The site on the target, a bacterial DUF6036 domain-containing protein, posed a problem of mixed chemistry. Nonpolar side chains from its helices and strands lay beside loops that offered polar groups and exposed backbone, so a binder had to cover the first kind of surface while accommodating the second. The starting point was a helical minibinder of 63 residues.

Target sequence: MKQSTSTDFPTLWKVIDRLDQASILYMLTGSMALNVYGHARATNDMDIVVQISDQNVQKLFRLFEKDFYVSQEAIKEAVANESLFNIIDNETVFKVDLIVAKKDSFSKQQFDRRREIKIGNRTIFVISPEDLILSKLEWSQESLSEIQENDIKNIMRVLDKGLDKKYLETWASARGFKERLKKIYDAVGYQS

Starting binder sequence: MSEEYEELAEELEEEIEELLEQLPPKTRFMIEFSMTLALEVQPDNVEVLRMFLEQVKEEIERQ

The predicted pose of the binder on its target:
């Protein structure tokens, strides 16, 4: 397999290296994580979950202010609301969505379950496939879009027996997604 | 069998690389990185490459 002949991909590495230097736990999620576990599809989004609190706001702003568009107020709001903020690399114009991790035990367990992927001399952390499924279910409280449902089905088909179904069922039940998970199981032919 | 599999993977990679040159740099970067991650984790490199070839072709049509 040929190594990529492109130069580096500086935006992602800038972000990850600075998060590591600041000892901020992170994991890649969203469409890029989908490509790791499911049927590949092109994506233009970089989504990273970060474990931060109010004490990190000024440090994050300083980490990125020289070469990214970043708003200190947006960081404050994201931390307070456990939501998201974005940064935009001034040179490449890539947008990165930084999603603030919730502080509960579920979020802590998701970080403990992160998958480590080595690319050359670098390490990148990615959300587990089970937690990617759970996050998609959570964000679509009433119903899944057809695309989101297909994403989940694809993860299930690709991983099949490699997917921790007990973990999925435990947390889907605890978080109120049991019936929606069951419908998807039926669609892919999983026994329930 | 493994020699044929490796040749097919190489052919797919070459085709993808040529087609990626038709896409804007930002889109090309995102696809290349996504493909690299999938190839590191998923068990079937030829299947991953076929999926990305299809996606690159669709993206070119959307241009």
């Amino acid at each position: 397999m040929k190594q990529s002949t492109s130069t580096d991909f500086p935006t992602l590495w800038k972000v990850i290296d600075r998060l590591d230097q600041a000892s901020i736990l992170y994991m890649l999620t969203g469409s890029m994580a989908l490509n790791v576990y499911g049927h590949a599809r092109a994506t233009n989004d970089m989504d990273i979950v970060v474990q931060i609190s109010d004490q990190n706001v000024q440090k994050l702003f300083r980490l990125f202010e020289k070469d990214f568009y970043v708003s200190q107020e947006a960081i404050k709001e994201a931390v307070a609301n456990e939501s998201l903020f974005n940064i935009i690399d001034n040179e490449t114009v890539f947008k990165v969505d930084l999603i603030v991790a919730k502080k509960d035990s579920f979020s802590k367990q998701q970080f403990d379950r992160r998958r480590e992927i080595k690319i050359g001399n670098r390490t990148i952390f990615v959300i587990s496939p089970e937690d990617l499924i759970l996050s998609k279910l959570e964000w679509s409280q009433e119903s899944l879009s057809e695309i989101q449902e297909n994403d989940i089905k694809n993860i299930m088909r690709v991983l099949d027996k490699g997917l921790d179904k007990k973990y999925l069922e435990t947390w889907a039940s605890a978080r109120g997604f049991k019936e929606r998970l069951k419908k998807i199981y039926d669609a892919v032919g999983y026994q329930s | 069998m493994s020699e044929e599999y490796e040749e097919l993977a190489e052919e797919l990679e070459e085709e993808i690389e040529e087609l990626l040159e038709q896409l804007p740099p930002k889109t090309r970067f995102m696809i290349e990185f996504s493909m690299t991650l999938a190839l590191e984790v998923q068990p079937d490199n030829v299947e991953v490459l076929r999926m990305f070839l299809e996606q690159v072709k669709e993206e070119i049509e959307r241009q």

In the starting model, the binder's second helix supplied most of the interface, lying against target residues that included F9, L12, M32, V36, I117 and I119. Its third helix met the target loop around H39 and A40. All structures and all gains or losses in binding described here came from computation, and none was checked by experiment. Each candidate was built on the baseline, the best design up to that point, and compared with it.

## Candidate 1: M51F

M51F, in the binder's third helix, was predicted to stabilize the complex. Both methionine and phenylalanine rested against target H39, while binder E32 lost its contact with target F9. Since the partner at position 51 was unchanged, the gain may have come from a better fit, with a flat, rigid ring suiting the histidine more than a flexible chain did. M51F entered the baseline.

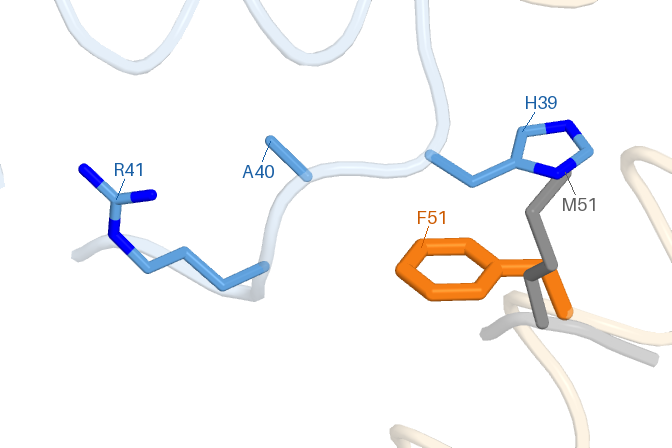
M51F beside target H39, A40 and R41, with the old side chain in gray, the new one in orange and target residues in blue, as in all close-ups. These views use one predicted model apiece and draw its polar contacts as dashes; the text counts only contacts that most of the models share.

## Candidate 2: E32S, T36W and F51T

Together, E32S, T36W and F51T gave a predicted loss, and the baseline was kept. In the baseline, binder E32 had grazed target M1 and S6, T36 had touched I119, and F51 had lain against H39. The candidate could not be placed on the target with confidence, so its new contacts were unknown. Crowding by tryptophan and removal of the ring at position 51 were both plausible causes, but their effects could not be separated.

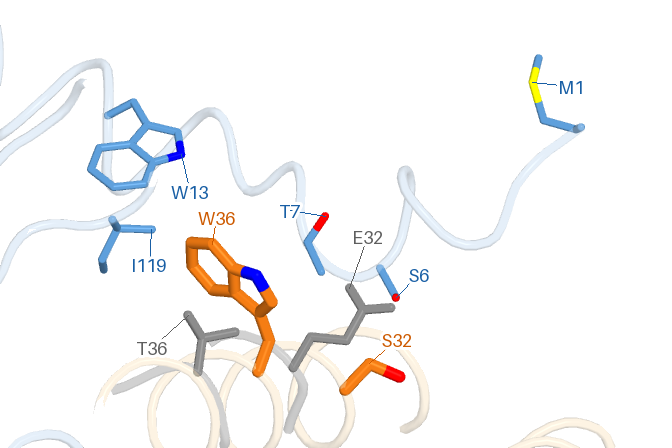
T36W and E32S, shown with target M1, S6, T7, W13 and I119.

## Candidate 3: F29E

With F29E in the second helix, the modelled interaction got weaker. The phenylalanine had sat against target F9 and L12, whereas the glutamate only brushed D8. Binder M30 gained a contact with F9 and S34 a hydrogen bond to target N35, but Q42 lost target V158. In this setting, the glutamate apparently gave up nonpolar contact without finding a useful polar partner. The candidate was set aside.

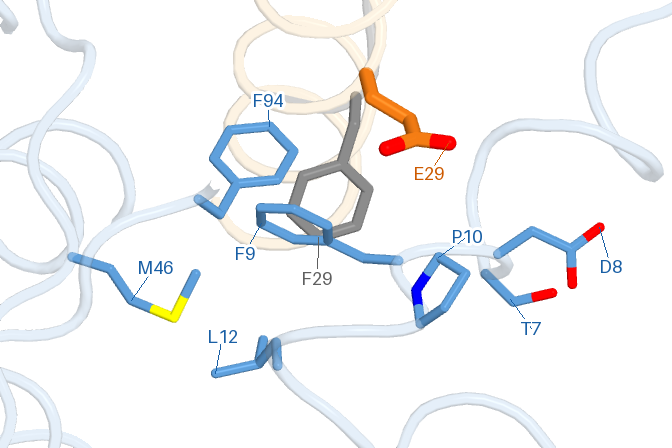
F29E among target T7, D8, F9, P10, L12, M46 and F94.

## Candidate 4: A38L

A38L was predicted to weaken binding and was not adopted. Binder A38, in the second helix, had touched target V36 with its single methyl group. No reliable arrangement of the complex emerged with leucine. One possible explanation was that the helix approached the target too closely here to admit a larger side chain.

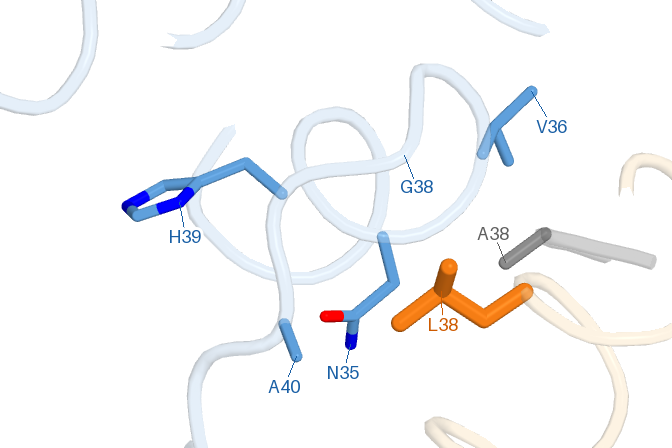
A38L next to target N35, V36, G38, H39 and A40.

## Candidate 5: T36I

T36I produced a predicted gain and joined M51F in the baseline. Threonine and isoleucine both contacted I119, on a target strand. Isoleucine keeps the branched shape of threonine but replaces its hydroxyl with hydrocarbon, which probably made it a better match for this nonpolar partner. A salt bridge also appeared between binder R28 and target D8 and may have contributed.

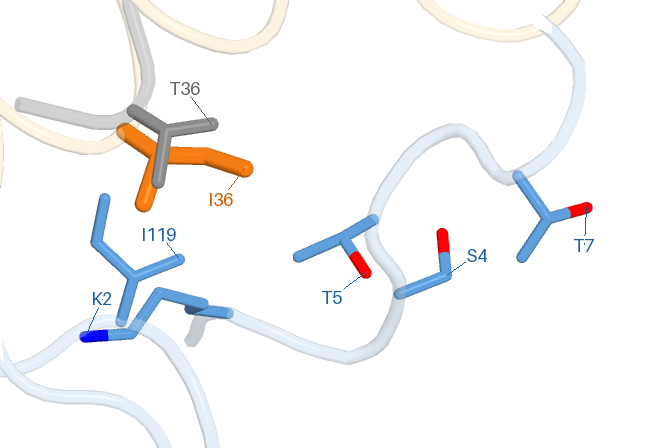
T36I with target K2, S4, T5, T7 and I119.

## Candidate 6: E13R, I36E and F51Y

The combination of E13R, I36E and F51Y was predicted to destabilize the complex severely. In the binder's first helix, E13 had touched target M1, but arginine found no lasting partner. Glutamate at position 36 kept only marginal contact with target I119. Y51 retained the contacts of phenylalanine with target H39 and A40 and added a hydrogen bond to the A40 backbone. Placing a charge beside I119 was a likely cost, although no substitution was tested alone. The baseline stood.

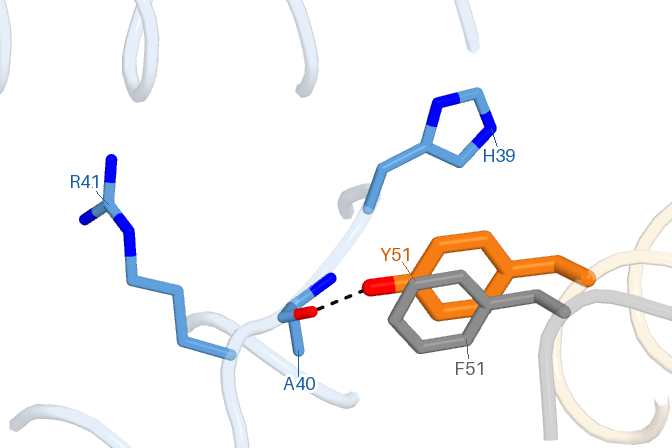
F51Y alongside target H39, A40 and R41.

## Candidate 7: I31L, I36H and R62A

I31L, I36H and R62A together weakened the modelled interaction and were discarded. Binder L31 reached target A42, where isoleucine had made no steady contact, but H36 lost the hold on target I119. Position 62 stayed clear of the target with either residue. Elsewhere, binder F33 exchanged target L28 for I124, E59 gained A42, and the salt bridge from R28 to target D8 disappeared. The result was consistent with a preference for an aliphatic residue at position 36, without proving it.

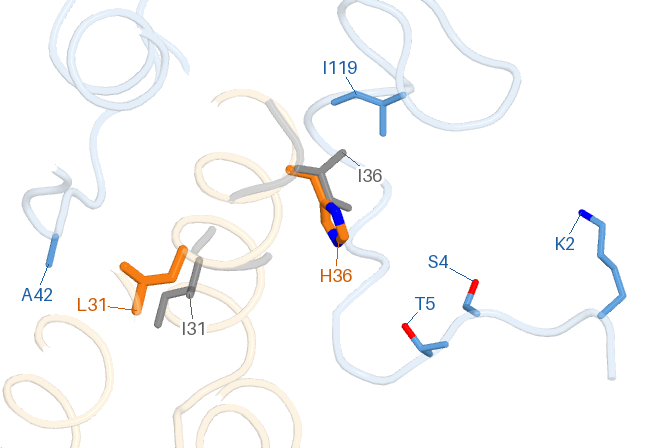
I36H and I31L, drawn with target K2, S4, T5, A42 and I119.

## Candidate 8: F33Y

A large predicted loss followed F33Y. Binder F33 had occupied a largely nonpolar pocket formed by target L12, W13, L28, M32 and I119, whereas tyrosine reached only F9 and L12. Neighbouring contacts shifted too: binder F29 traded L12 for F94, M30 gained F9, K26 lost it, and the R28 salt bridge broke. The pocket probably could not accommodate the added hydroxyl, which is costly to bury without a hydrogen-bonding partner. The baseline kept phenylalanine.

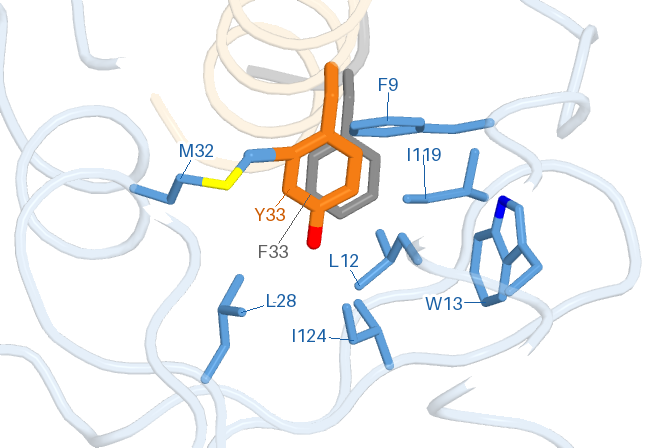
F33Y with target F9, L12, W13, L28, M32, I119 and I124.

## Candidate 9: E32H

E32H was predicted to weaken binding markedly and was rejected. Binder E32 had lain against target T5, near the start of that chain, and the histidine variant yielded no trustworthy model of the complex. The one modest contact did not explain so large an effect. Candidate 2 had also lost ground with this glutamate replaced, though alongside other changes.

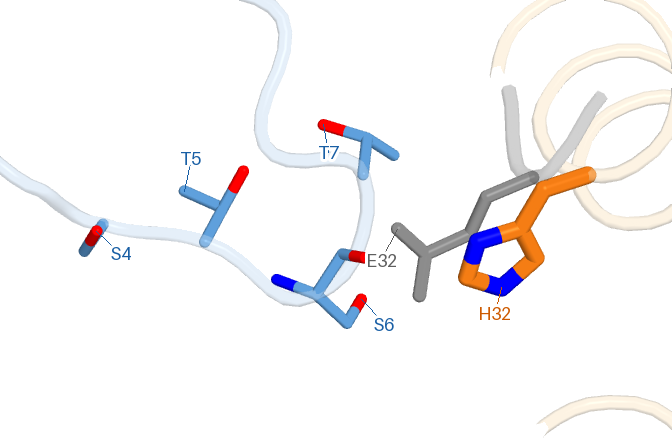
E32H near target S4, T5, S6 and T7.

## Candidate 10: Q55E

With Q55E in the third helix, the modelled interaction got much weaker. Glutamine had formed a hydrogen bond to the backbone of target A42, whereas glutamate simply lay against A40. The binder also lost the contacts of K26 with target F9 and of F29 with L12, along with the R28 salt bridge. These distant changes suggested that the binder sat differently in this background, beyond the loss of one bond. The baseline was unchanged.

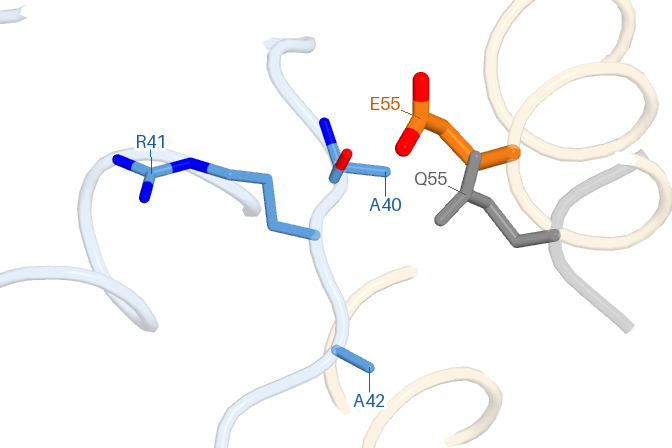
Q55E beside target A40, R41 and A42.

## Candidate 11: E40K

E40K was predicted to destabilize the complex substantially, so E40 was retained. This second-helix glutamate had rested against target I117, and with lysine the binder's position became too uncertain to interpret. The charge reversal may have been unfavourable near target K2 and K118, but the baseline showed no salt bridge at this position to support that inference.

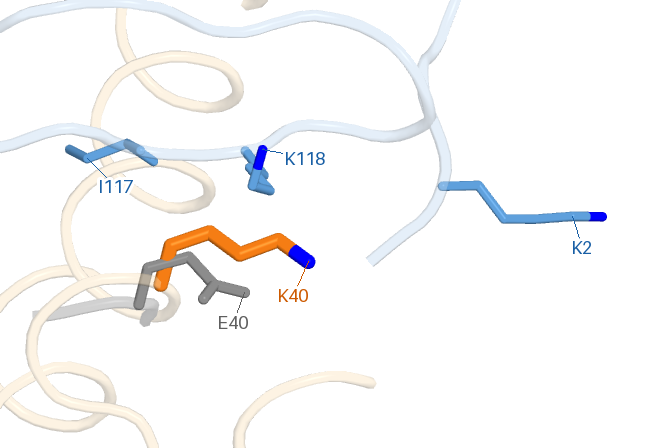
E40K with target K2, I117 and K118.

## Candidate 12: E13M, I36W and F51N

E13M, I36W and F51N jointly gave a large predicted loss and were not carried forward. The original residues had contacted target M1, I119 and the H39–A40 pair, respectively, and no dependable model showed what their replacements did. As in candidate 2, tryptophan at position 36 came with a small polar residue at position 51, leaving the share of each unresolved.

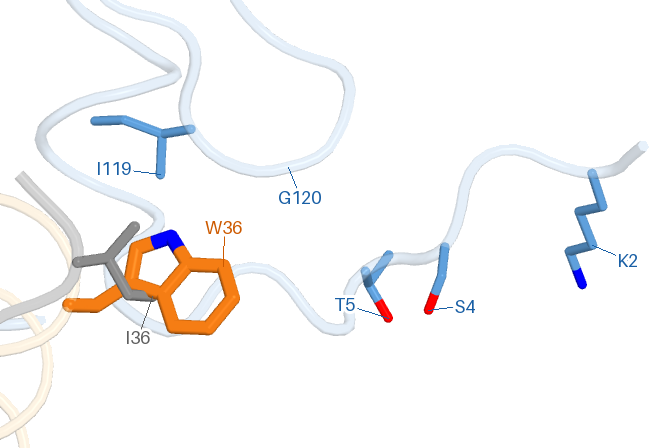
I36W, shown with target K2, S4, T5, I119 and G120.

## Candidate 13: F29E, N45Q and Q55E

F29E, N45Q and Q55E together were predicted to strengthen binding, and all three entered the baseline. Binder F29 had contacted target S6, F9, L12 and W13, of which glutamate kept only F9. E55 lay along target A40, R41 and A42 and preserved the backbone hydrogen bond to A42 that it had lacked in candidate 10. Position 45 made no steady target contact before or after.

Elsewhere, binder K26 left target F9 and formed a hydrogen bond to the V93 backbone, while M30 and F33 both gained F9. The R28 salt bridge and the contact of F33 with target L28 were lost. F29E and Q55E had each been unfavourable alone, so their effects evidently depended on the surrounding sequence. A small reseating of the binder might have accounted for this, but the contacts did not single out a cause.

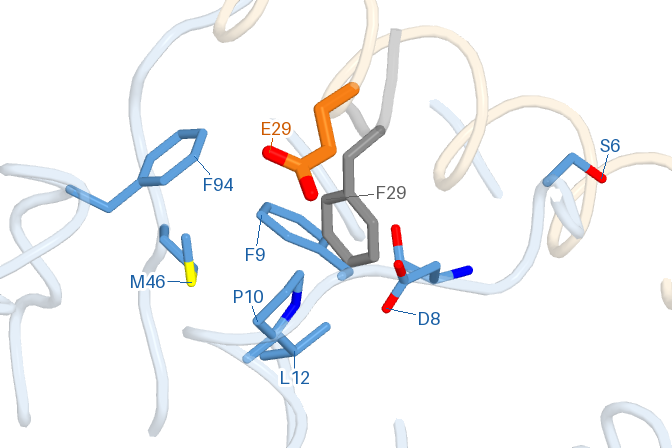
F29E among target S6, D8, F9, P10, L12, M46 and F94.

## Candidate 14: F33G, L37D and F52H

The modelled interaction got far weaker with F33G, L37D and F52H, and the candidate was dropped. Binder F33 had filled the pocket around target L12 and M32, L37 had covered V36, I117 and I119, and F52 had touched A40. The altered binder adopted a different pose, in which G33 had no steady contact, D37 formed a salt bridge with target K178, and H52 met A174. Removing these nonpolar side chains together probably left too little to hold the original site.

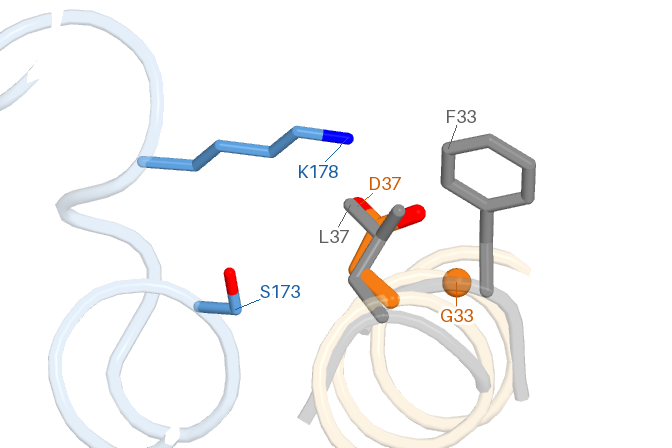
F33G and L37D with target S173 and K178, the old binder overlaid on the new pose.

## Candidate 15: E6R, F33V and S34T

E6R, F33V and S34T gave a predicted gain and were adopted together. Binder V33 kept the contacts of phenylalanine with target F9, L12 and M32, but did not reach W13, I119 or I124. T34 added target M32 to the N35 contact made by serine. Position 6, in the first helix, had no steady target partner in either form.

Binder E29 now touched target P10 and T11 and formed a hydrogen bond to the T11 backbone, while binder M30, Q42 and E59 lost target F9, V36 and A42, respectively. The smaller but still nonpolar valine may have let the helix settle so that E29 reached this backbone, although no substitution could be credited individually.

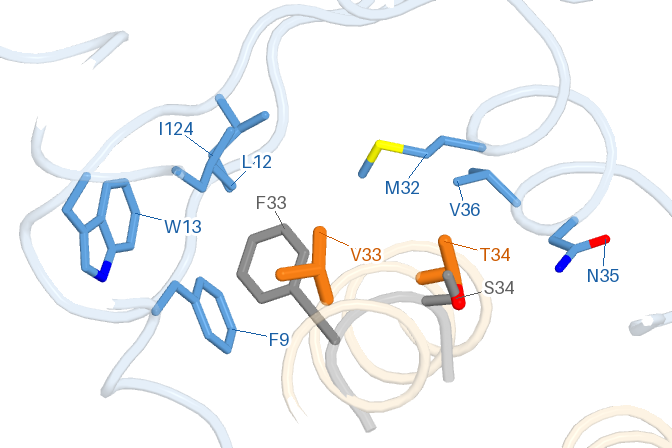
F33V and S34T with target F9, L12, W13, M32, N35, V36 and I124.

## The final design and the preferences of the site

Candidate 15 was the best design overall. It carried E6R, F29E, F33V, S34T, T36I, N45Q, M51F and Q55E, and was predicted to bind much more strongly than the starting design, with a confidently modelled interface.

Final binder sequence: MSEEYRELAEELEEEIEELLEQLPPKTREMIEVTMILALEVQPDQVEVLRFFLEEVKEEIERQ

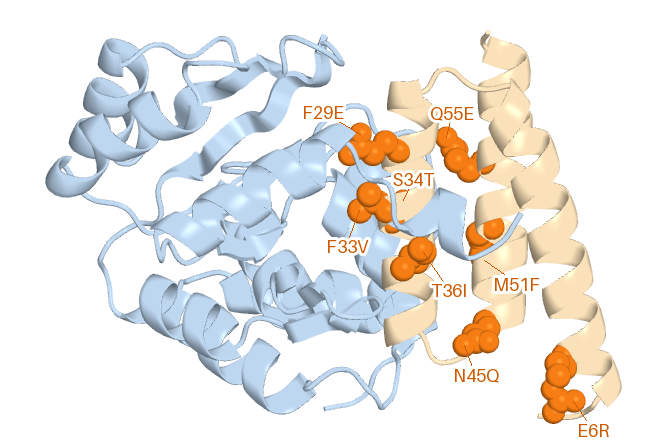
The final complex, with the target in pale blue, the binder in pale orange and side chains that differ from the start as orange spheres.

The predictions favored a nonpolar face on the binder's second helix. M30 covered target M32, the T43–M46 stretch and F94, V33 met F9, L12 and M32, and T34 met M32 and N35. I36, L37 and V41 between them covered target V36, Y37, I117, I119 and I124, with a small A38 against V36. On the third helix, aromatic F51 and F52 met target H39 and A40. Isoleucine at position 36 and phenylalanine at position 51 were the choices supported by gains from single substitutions.

Around this core, the final model favored polar side chains bonded to target backbone: E29 to T11 and L12, Q42 to V36, Y37 and G38, and E55 to A42. The glutamates at positions 29 and 55 were favored only as part of a combination, and those at 32 and 40 were best left in place. The predictions disfavored tyrosine at position 33, leucine at 38, histidine at 32 and lysine at 40. Less certainly, because the changes came in groups, they argued against charged or aromatic residues at 36, small polar residues at 51, and stripping the nonpolar side chains from 33, 37 and 52.